Researcher: The target is the head-tail connector protein from Secundilactobacillus kimchicus, and the binder is a nanobody. These are the two chains, numbered straight along each sequence rather than by an antibody scheme.
Target sequence: MSETSLDDLKVSLRIDGTNSDDMLTRFIETAESFIKNAINSTDDVSDFVAQDKVKPLFETAVIALASVYYEYRSAVSPYSANVVNLSVNAIIGQLRGLYDTYSERGGFCEKS
Starting nanobody: QVQLVESGGGLVQAGGSLRLSCAASGRIDDNSRMAWFRQAPGKEREFVAAVLGRDFPDYADSVKGRFTISRDNAKNTVFLQMNSLKPEDTAVYYCAALVPVLRGGIIELKDYWGQGTQVTVSS

Co-folded model of the target and the binder:
Amino acid sequence: MSETSLDDLKVSLRIDGTNSDDMLTRFIETAESFIKNAINSTDDVSDFVAQDKVKPLFETAVIALASVYYEYRSAVSPYSANVVNLSVNAIIGQLRGLYDTYSERGGFCEKS
Amino acid sequence: QVQLVESGGGLVQAGGSLRLSCAASGRIDDNSRMAWFRQAPGKEREFVAAVLGRDFPDYADSVKGRFTISRDNAKNTVFLQMNSLKPEDTAVYYCAALVPVLRGGIIELKDYWGQGTQVTVSS
Repeated sequence: MSETSLDDLKVSLRIDGTNSDDMLTRFIETAESFIKNAINSTDDVSDFVAQDKVKPLFETAVIALASVYYEYRSAVSPYSANVVNLSVNAIIGQLRGLYDTYSERGGFCEKS
Repeated sequence: QVQLVESGGGLVQAGGSLRLSCAASGRIDDNSRMAWFRQAPGKEREFVAAVLGRDFPDYADSVKGRFTISRDNAKNTVFLQMNSLKPEDTAVYYCAALVPVLRGGIIELKDYWGQGTQVTVSS
């Protein structure tokens, strides 16, 4: 779990203070696990998502998914799963493509 | 998919207690956010309490200290223990679940709601 992710999530949700930190950390951890499994269901992708060219994309998806857990707390009306899923799944598609290249070559070759 | 059925509502005197149950049919795991909402006549639906999996119960300020949410994963059931009830707690109480599902590398966030159970608190 990244401290940068917690800070970014709090900025995105406009949360001040630390009262929600434990809950938000759990939302981030749950989202991270889910997105890693979406990239590849059997591989440990931790080294992949830590790559400089990958990490910002991965963290964007994590923050988006974790935000949905928080917004559910404050829901004014029932959410449709389809509205939020579109952007996160576009990012996951990109991550899967990058992972296919990464895993076939044992890493990122050259300055791709 | 998932069906949620609430029970345990009824009429109770102010200061009394009720325990609501929400039985889930279908797959609910530790990645699911389970919650109770309520809606009084003429008002918007409002958050009451939630858990993610079994941990980190969260409560609306208006119910803190009086209500307790819990989850029995073995029975796929969520409970809301309501103590020290007030007339302003009168509402239809809904069980809800936000369930992330992974299908072929695609994440779907599915939102399920029960039909509600009436809680009436008389003064």
How does the starting design sit?

Modeller: Mostly on target helices, over a greasy, aromatic surface that includes F27, F34, Y69 and Y72, with the charged residues R26 and R73 nearby. The binder's L52 lies against target R26, F27 and Y69, while its D58 forms a salt bridge with target R73. In CDR3, binder L98, P100, L102, I107 and L109 supply hydrophobic contacts, and the backbones of I107 and L109 hydrogen-bond to target N89 and N85. All of this, structures and binding effects alike, is computed; it may be plausible, but none of it is measured.

Researcher: The first candidate carries three mutations, R33→L, V101→G and I107→V. What do the old residues do?

Modeller: R33 lies against target F27, Y69 and Y72, and its side chain hydrogen-bonds to the backbone of Y69. V101 only grazes target F34. I107 contacts target F34, A38 and I92, besides its backbone bond to N89. The calculation favors the candidate, which becomes the running best. L33 keeps Y69 and Y72 but gives up the side-chain hydrogen bond; G101 still grazes F34; V107 touches F34 and V88 and keeps the N89 bond. An uncharged leucine probably suits the aromatic surface, but the three mutations came together, so none can be credited alone.

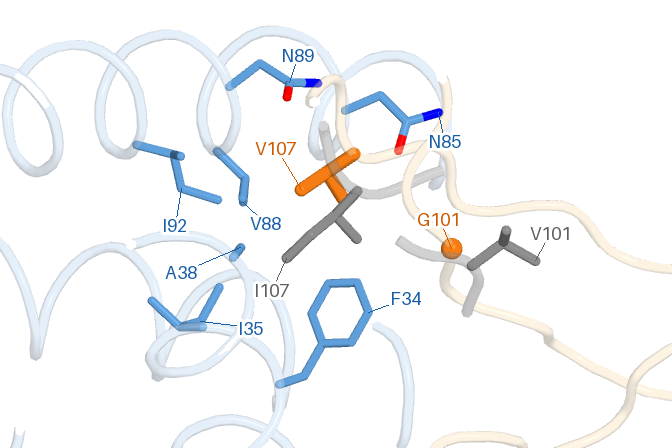
Close-up of I107→V and V101→G, old side chains gray, new ones orange and target residues blue, including F34, V88, N89 and I92. The close-ups each come from a single predicted structure, whose polar contacts are dashed; only those that persist from model to model count as bonds in the text.

Researcher: Next, L33→R and G101→V restore two starting residues, and L109→S is added. What is at stake?

Modeller: L33 touches target Y69 and Y72, and G101 grazes F34. L109 reaches target L65, V68, V84 and N85, with a backbone hydrogen bond to N85. Predicted affinity falls sharply, and the running best is unchanged. The model finds no reliable placement for this candidate, so its new contacts can't be read. Serine is smaller and more polar than leucine, which may hurt among those hydrophobic neighbours, though the result belongs to all three mutations.

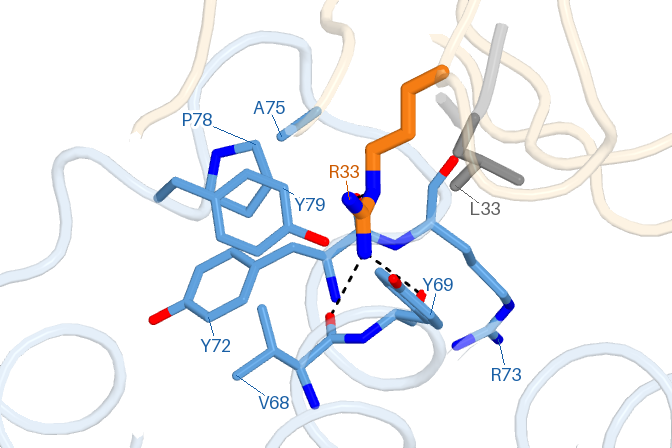
Close-up of L33→R, with target residues including Y69, Y72 and R73.

Researcher: And L33→F combined with L109→S?

Modeller: The old residues are the same leucines: L33 on target Y69 and Y72, L109 on L65, V68, V84 and N85. The calculation strongly disfavors the pair, so it is set aside. Here too the binding position is too uncertain to interpret. S109 again puts a small polar side chain where a hydrophobic one was, but this candidate can't separate its effect from that of F33.

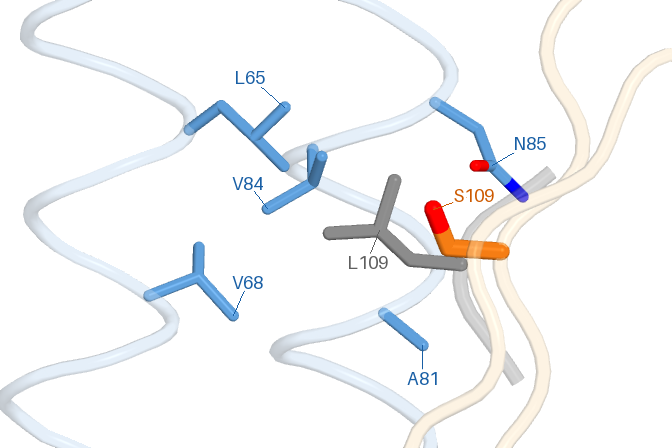
Close-up of L109→S, with target residues L65, V68, A81, V84 and N85.

Researcher: Now CDR2, with L52→F and F56→E together.

Modeller: L52 lies against target R26, F27, T30 and Y69, and F56 against D22 and R26. This candidate is disfavored, and the running best stays. F52 keeps F27, T30 and Y69 but loses R26, while E56 makes no steady contact with the target. The binder's D58 also loses its contact with target M23. The lost contacts fit the fall, without showing which mutation matters more.

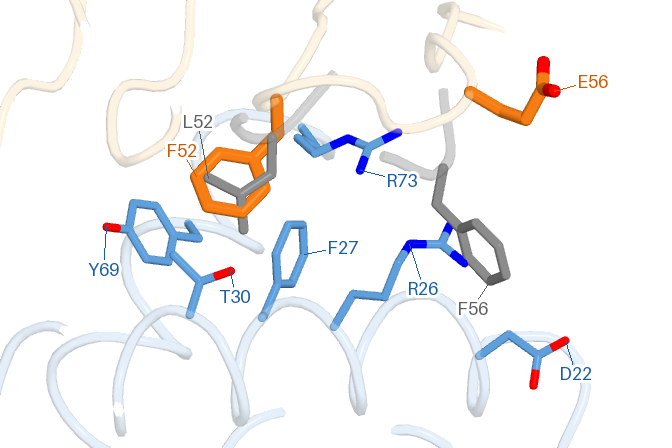
Close-up of L52→F and F56→E, with target residues including D22, R26, F27 and Y69.

Researcher: What about D30→W in CDR1?

Modeller: D30 does little more than brush target T30. Predicted affinity holds about level, so the mutation is not carried forward. W30 gains contact with target T30 and S33, but the neighbouring binder residue N31 loses its own contact with T30. That exchange may be why the larger aromatic side chain brings no net gain.

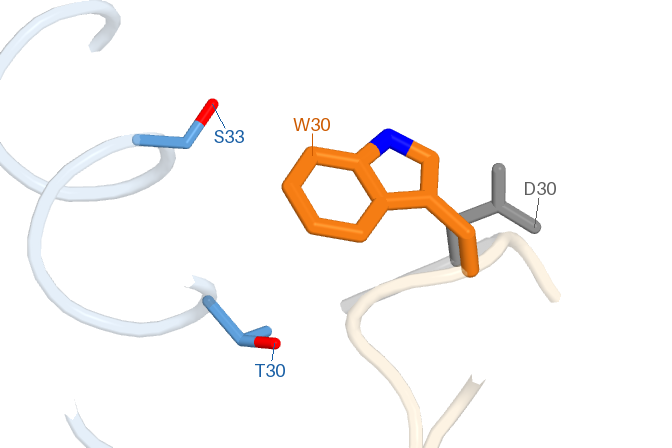
Close-up of D30→W, with target residues T30 and S33.

Researcher: Three mutations again: D58→G, L98→A and D111→L.

Modeller: D58 touches target M23 and forms the salt bridge with R73. L98 sits against target V68 and Y72, and D111 against Y72. Together the mutations are strongly disfavored, and the running best stands. No trustworthy arrangement emerges for the new side chains. Glycine at 58 removes the charge that pairs with R73, a likely cost, but its share can't be separated from the other two.

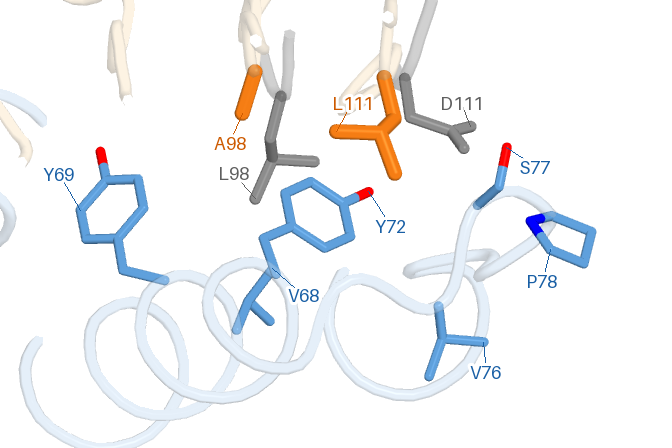
Close-up of D111→L and L98→A, with target residues including V68, Y69 and Y72.

Researcher: Then I106→V with L109→I, both modest changes of shape.

Modeller: I106 just skims target N89. L109 contacts target L65, V68, V84 and N85, with its backbone bonded to N85. The calculation favors this candidate, and both mutations enter the running best. V106 still skims N89; I109 retains L65, N85 and the backbone hydrogen bond, but no longer reaches V68 or V84. With fewer contacts listed, the contacts don't explain the gain, nor can it be assigned to either mutation.

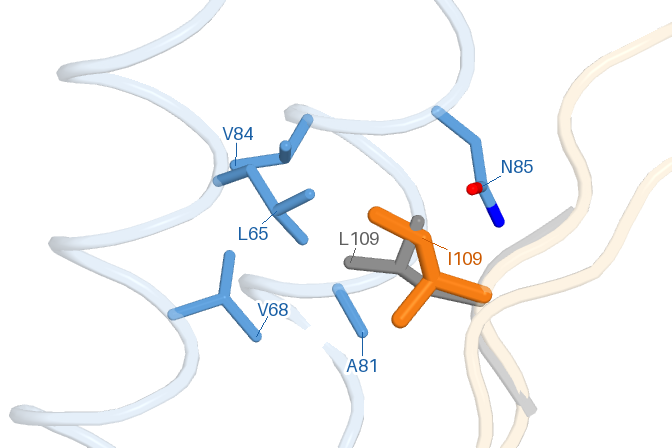
Close-up of L109→I, with target residues L65, V68, A81, V84 and N85.

Researcher: L33→F comes up again, this time alone.

Modeller: L33 rests on target Y69 and Y72. As a single mutation, phenylalanine brings a large drop in predicted affinity, and L33 is kept. F33 touches target F27 and Y72 but not Y69. Around it, binder L52 loses Y69, and binder A96 and D111 lose Y72. Both side chains are hydrophobic, so the larger size of phenylalanine is the likelier problem.

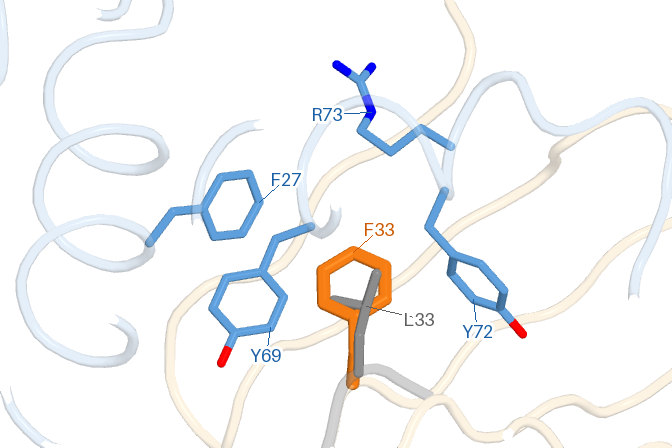
Close-up of L33→F, with target residues F27, Y69, Y72 and R73.

Researcher: Does a big aromatic do any better at 109, as I109→W?

Modeller: I109 contacts target L65 and N85 and holds N85 through its backbone. Tryptophan is disfavored, so I109 remains. W109 spreads over target L65, V68, Y69 and A81, but the N85 bond disappears. Elsewhere, binder L98 loses V68, P100 loses Y69, and G105 loses its backbone bond to target R96. Tryptophan's bulk probably displaces its neighbours, costing more than its added contacts return.

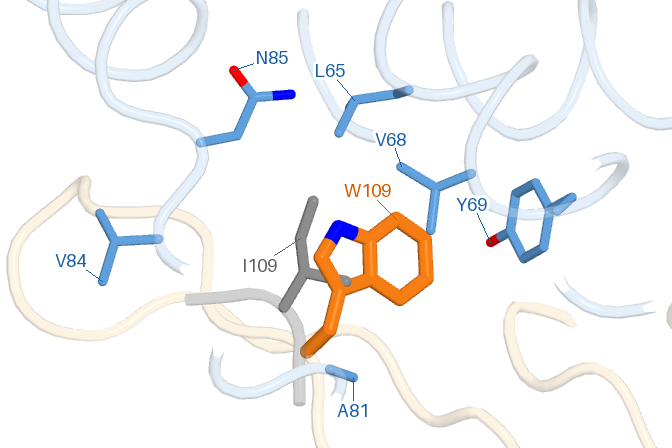
Close-up of I109→W, with target residues including L65, V68, Y69, A81 and N85.

Researcher: Back to position 30, with D30→F.

Modeller: D30 has only a marginal contact with target T30. The calculation sees no real difference, and the running best keeps D30. F30 is just as marginal against T30. With so little contact before or after, the side chain here probably has little influence.

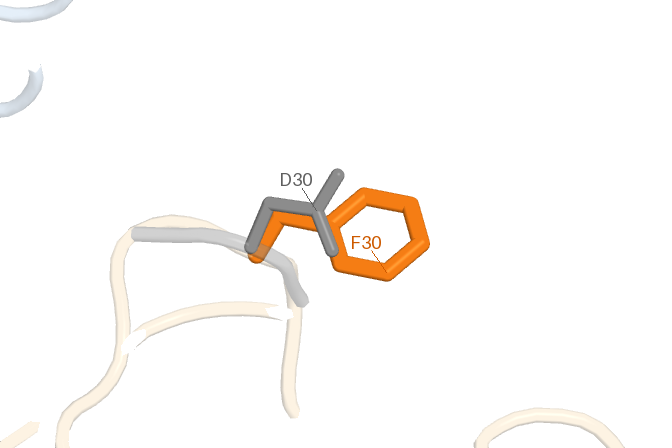
Close-up of D30→F, with no target residue near enough to be drawn.

Researcher: L52→Q keeps a fairly long side chain but makes it polar. What does L52 hold now?

Modeller: It touches target R26, F27, T30 and Y69. Predicted affinity falls, and leucine stays. Q52 keeps F27 and T30 and gains a hydrogen bond to T30, but loses R26 and Y69. The new bond apparently doesn't repay placing a polar group where leucine made broad hydrophobic contact.

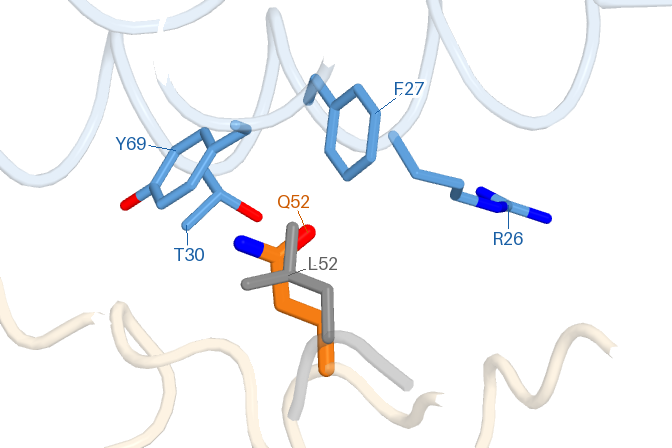
Close-up of L52→Q, with target residues R26, F27, T30 and Y69.

Researcher: And F56→D?

Modeller: In the running best, F56 has no steady contact with the target. Aspartate is favored, and D56 joins the running best. It forms a salt bridge with target R26, though it also sits close to D22, which carries the same charge. The binder's F37 loses contact with target A75. The likeliest reason for the gain is the opposite charge of R26, outweighing the repulsion from D22.

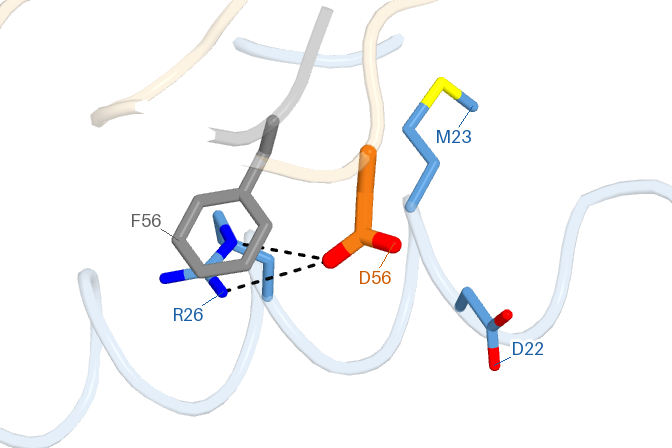
Close-up of F56→D, with target residues D22, M23 and R26.

Researcher: E108→P falls between two residues whose backbones bond to the target. What does E108 itself do?

Modeller: Very little: it only grazes target N85. Even so, the calculation strongly disfavors proline, and E108 is retained. The mutant's pose is too unsure for its contacts to be described. Proline restricts the backbone, which may disturb the neighbouring bonds from binder V107 to target N89 and from I109 to N85.

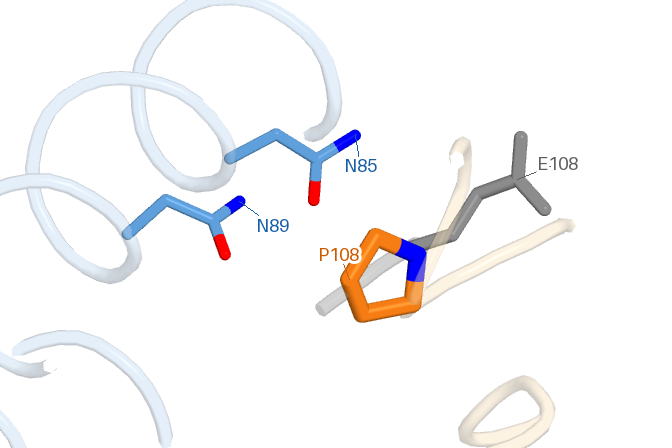
Close-up of E108→P, laid onto the earlier design's pose, with target residues N85 and N89.

Researcher: Does position 56 need a negative charge? Take D56→H.

Modeller: D56 has its salt bridge with target R26 and lies close to D22. With histidine, predicted affinity is essentially unchanged, so D56 stays. H56 still touches D22 and hydrogen-bonds to R26. A polar partner for R26 may therefore be enough, with or without a full negative charge.

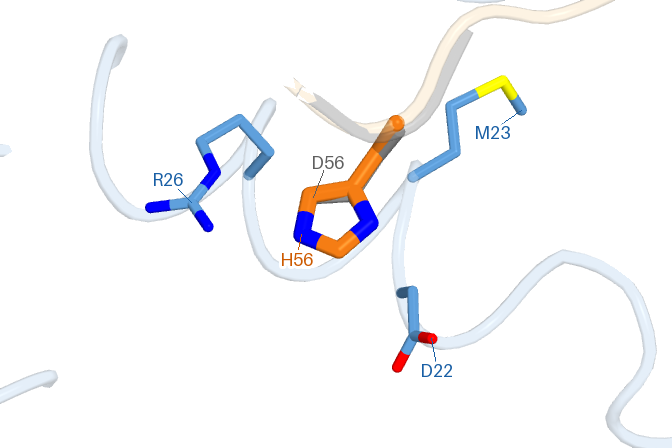
Close-up of D56→H, with target residues D22, M23 and R26.

Researcher: I109→G takes away the side chain altogether.

Modeller: I109 now touches target N85 and bonds to it through its backbone. Predicted affinity drops steeply, and isoleucine is kept. The prediction gives no dependable position for G109. Losing the hydrophobic side chain is the probable cause.

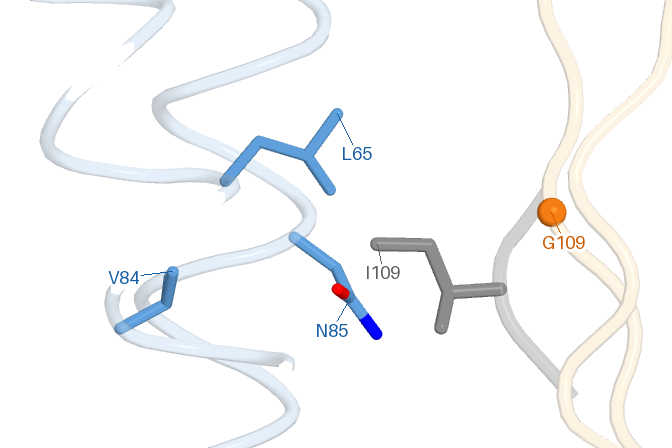
Close-up of I109→G, with target residues L65, V84 and N85.

Researcher: L52→F returns, now with G101→A.

Modeller: L52 covers target R26, F27, T30 and Y69; G101 grazes F34. The candidate is strongly disfavored, and neither mutation is adopted. F52 keeps all four contacts and A101 still grazes F34, but binder L33 loses Y69 and binder D55 loses a salt bridge with target R26. Those losses may contribute, yet the contacts don't fully explain so large a fall, or divide it between the mutations.

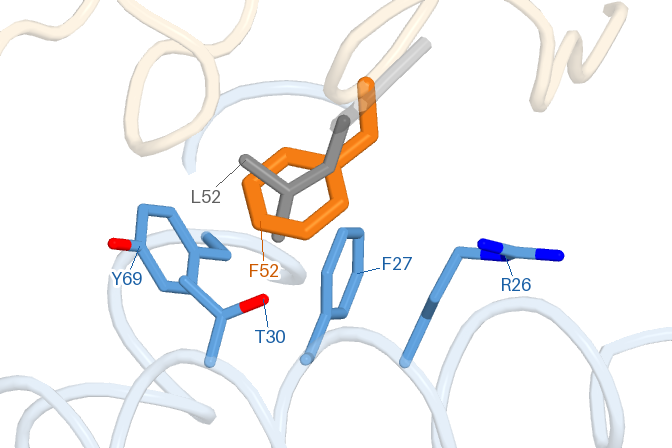
Close-up of L52→F, with target residues R26, F27, T30 and Y69.

Researcher: Next, D58→P with P100→L.

Modeller: D58 touches target M23 and R73 and forms the salt bridge with R73. P100 lies against target F34, L65 and Y69. Predicted affinity falls a long way, and the running best holds. L100 keeps all three contacts, whereas P58 keeps only M23. Binder N31 also loses T30, and D56 loses D22. The missing charge pair with R73 is a plausible cause, though the mutations were not separated.

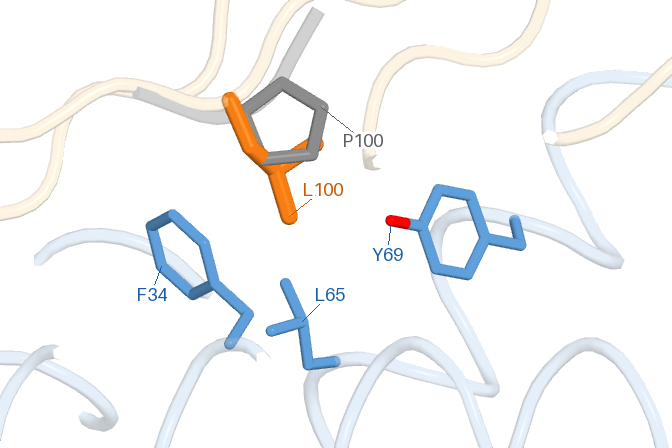
Close-up of P100→L, with target residues F34, L65 and Y69.

Researcher: And L52→G, D56→G and G101→V together?

Modeller: L52 covers target R26, F27, T30 and Y69, D56 pairs with R26, and G101 grazes F34. The calculation strongly disfavors the trio, so the running best is untouched. No settled binding position can be described. Two glycines remove a hydrophobic contact and a charged one, a likely loss, but V101 changed as well.

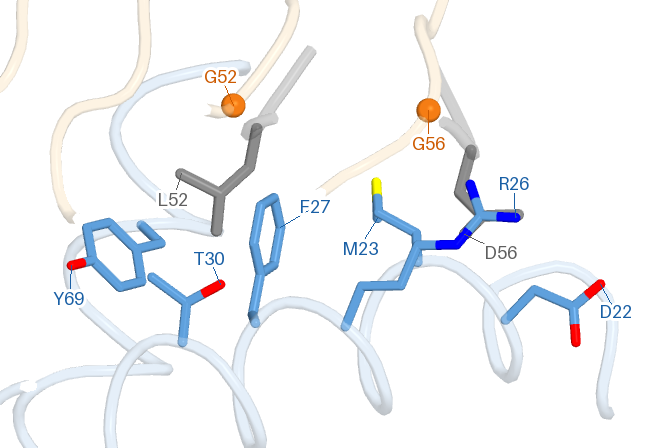
Close-up of L52→G and D56→G, with target residues including D22, R26, F27 and Y69.

Researcher: Which design is best overall?

Modeller: The one that took in F56→D. It also carries R33→L, V101→G, I106→V, I107→V and L109→I, and the calculation strongly favors it over the starting design, with moderate confidence in the interface.
Final nanobody: QVQLVESGGGLVQAGGSLRLSCAASGRIDDNSLMAWFRQAPGKEREFVAAVLGRDDPDYADSVKGRFTISRDNAKNTVFLQMNSLKPEDTAVYYCAALVPGLRGGVVEIKDYWGQGTQVTVSS

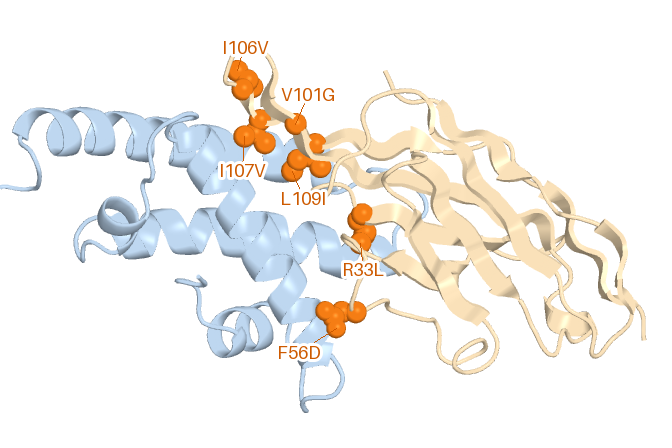
The whole final complex, target pale blue and binder pale orange, with side chains that differ from the start as orange spheres.

Researcher: What does this target want from a binder?

Modeller: The predictions favor a compact hydrophobic side chain at binder position 33, against target F27, Y69 and Y72; leucine serves, and phenylalanine alone is costly. At 52 they favor leucine over target R26, F27, T30 and Y69. Glutamine alone is worse there, while phenylalanine and glycine failed only in company.

At 56, aspartate or histidine can engage target R26. Glutamate found no steady contact, though it was tried only alongside F52. An acid at 58 looks worth keeping for target R73, but both replacements came with other mutations.

In CDR3, position 109 favors a mid-sized hydrophobic residue: tryptophan is worse and glycine far worse, while serine was never tested alone. Avoid proline at 108, between the backbone bonds to target N89 and N85. Hydrophobic residues at 98, 100, 102 and 107 also line the interface, but no mutation there was isolated. Position 30 tolerates change and offers little to gain.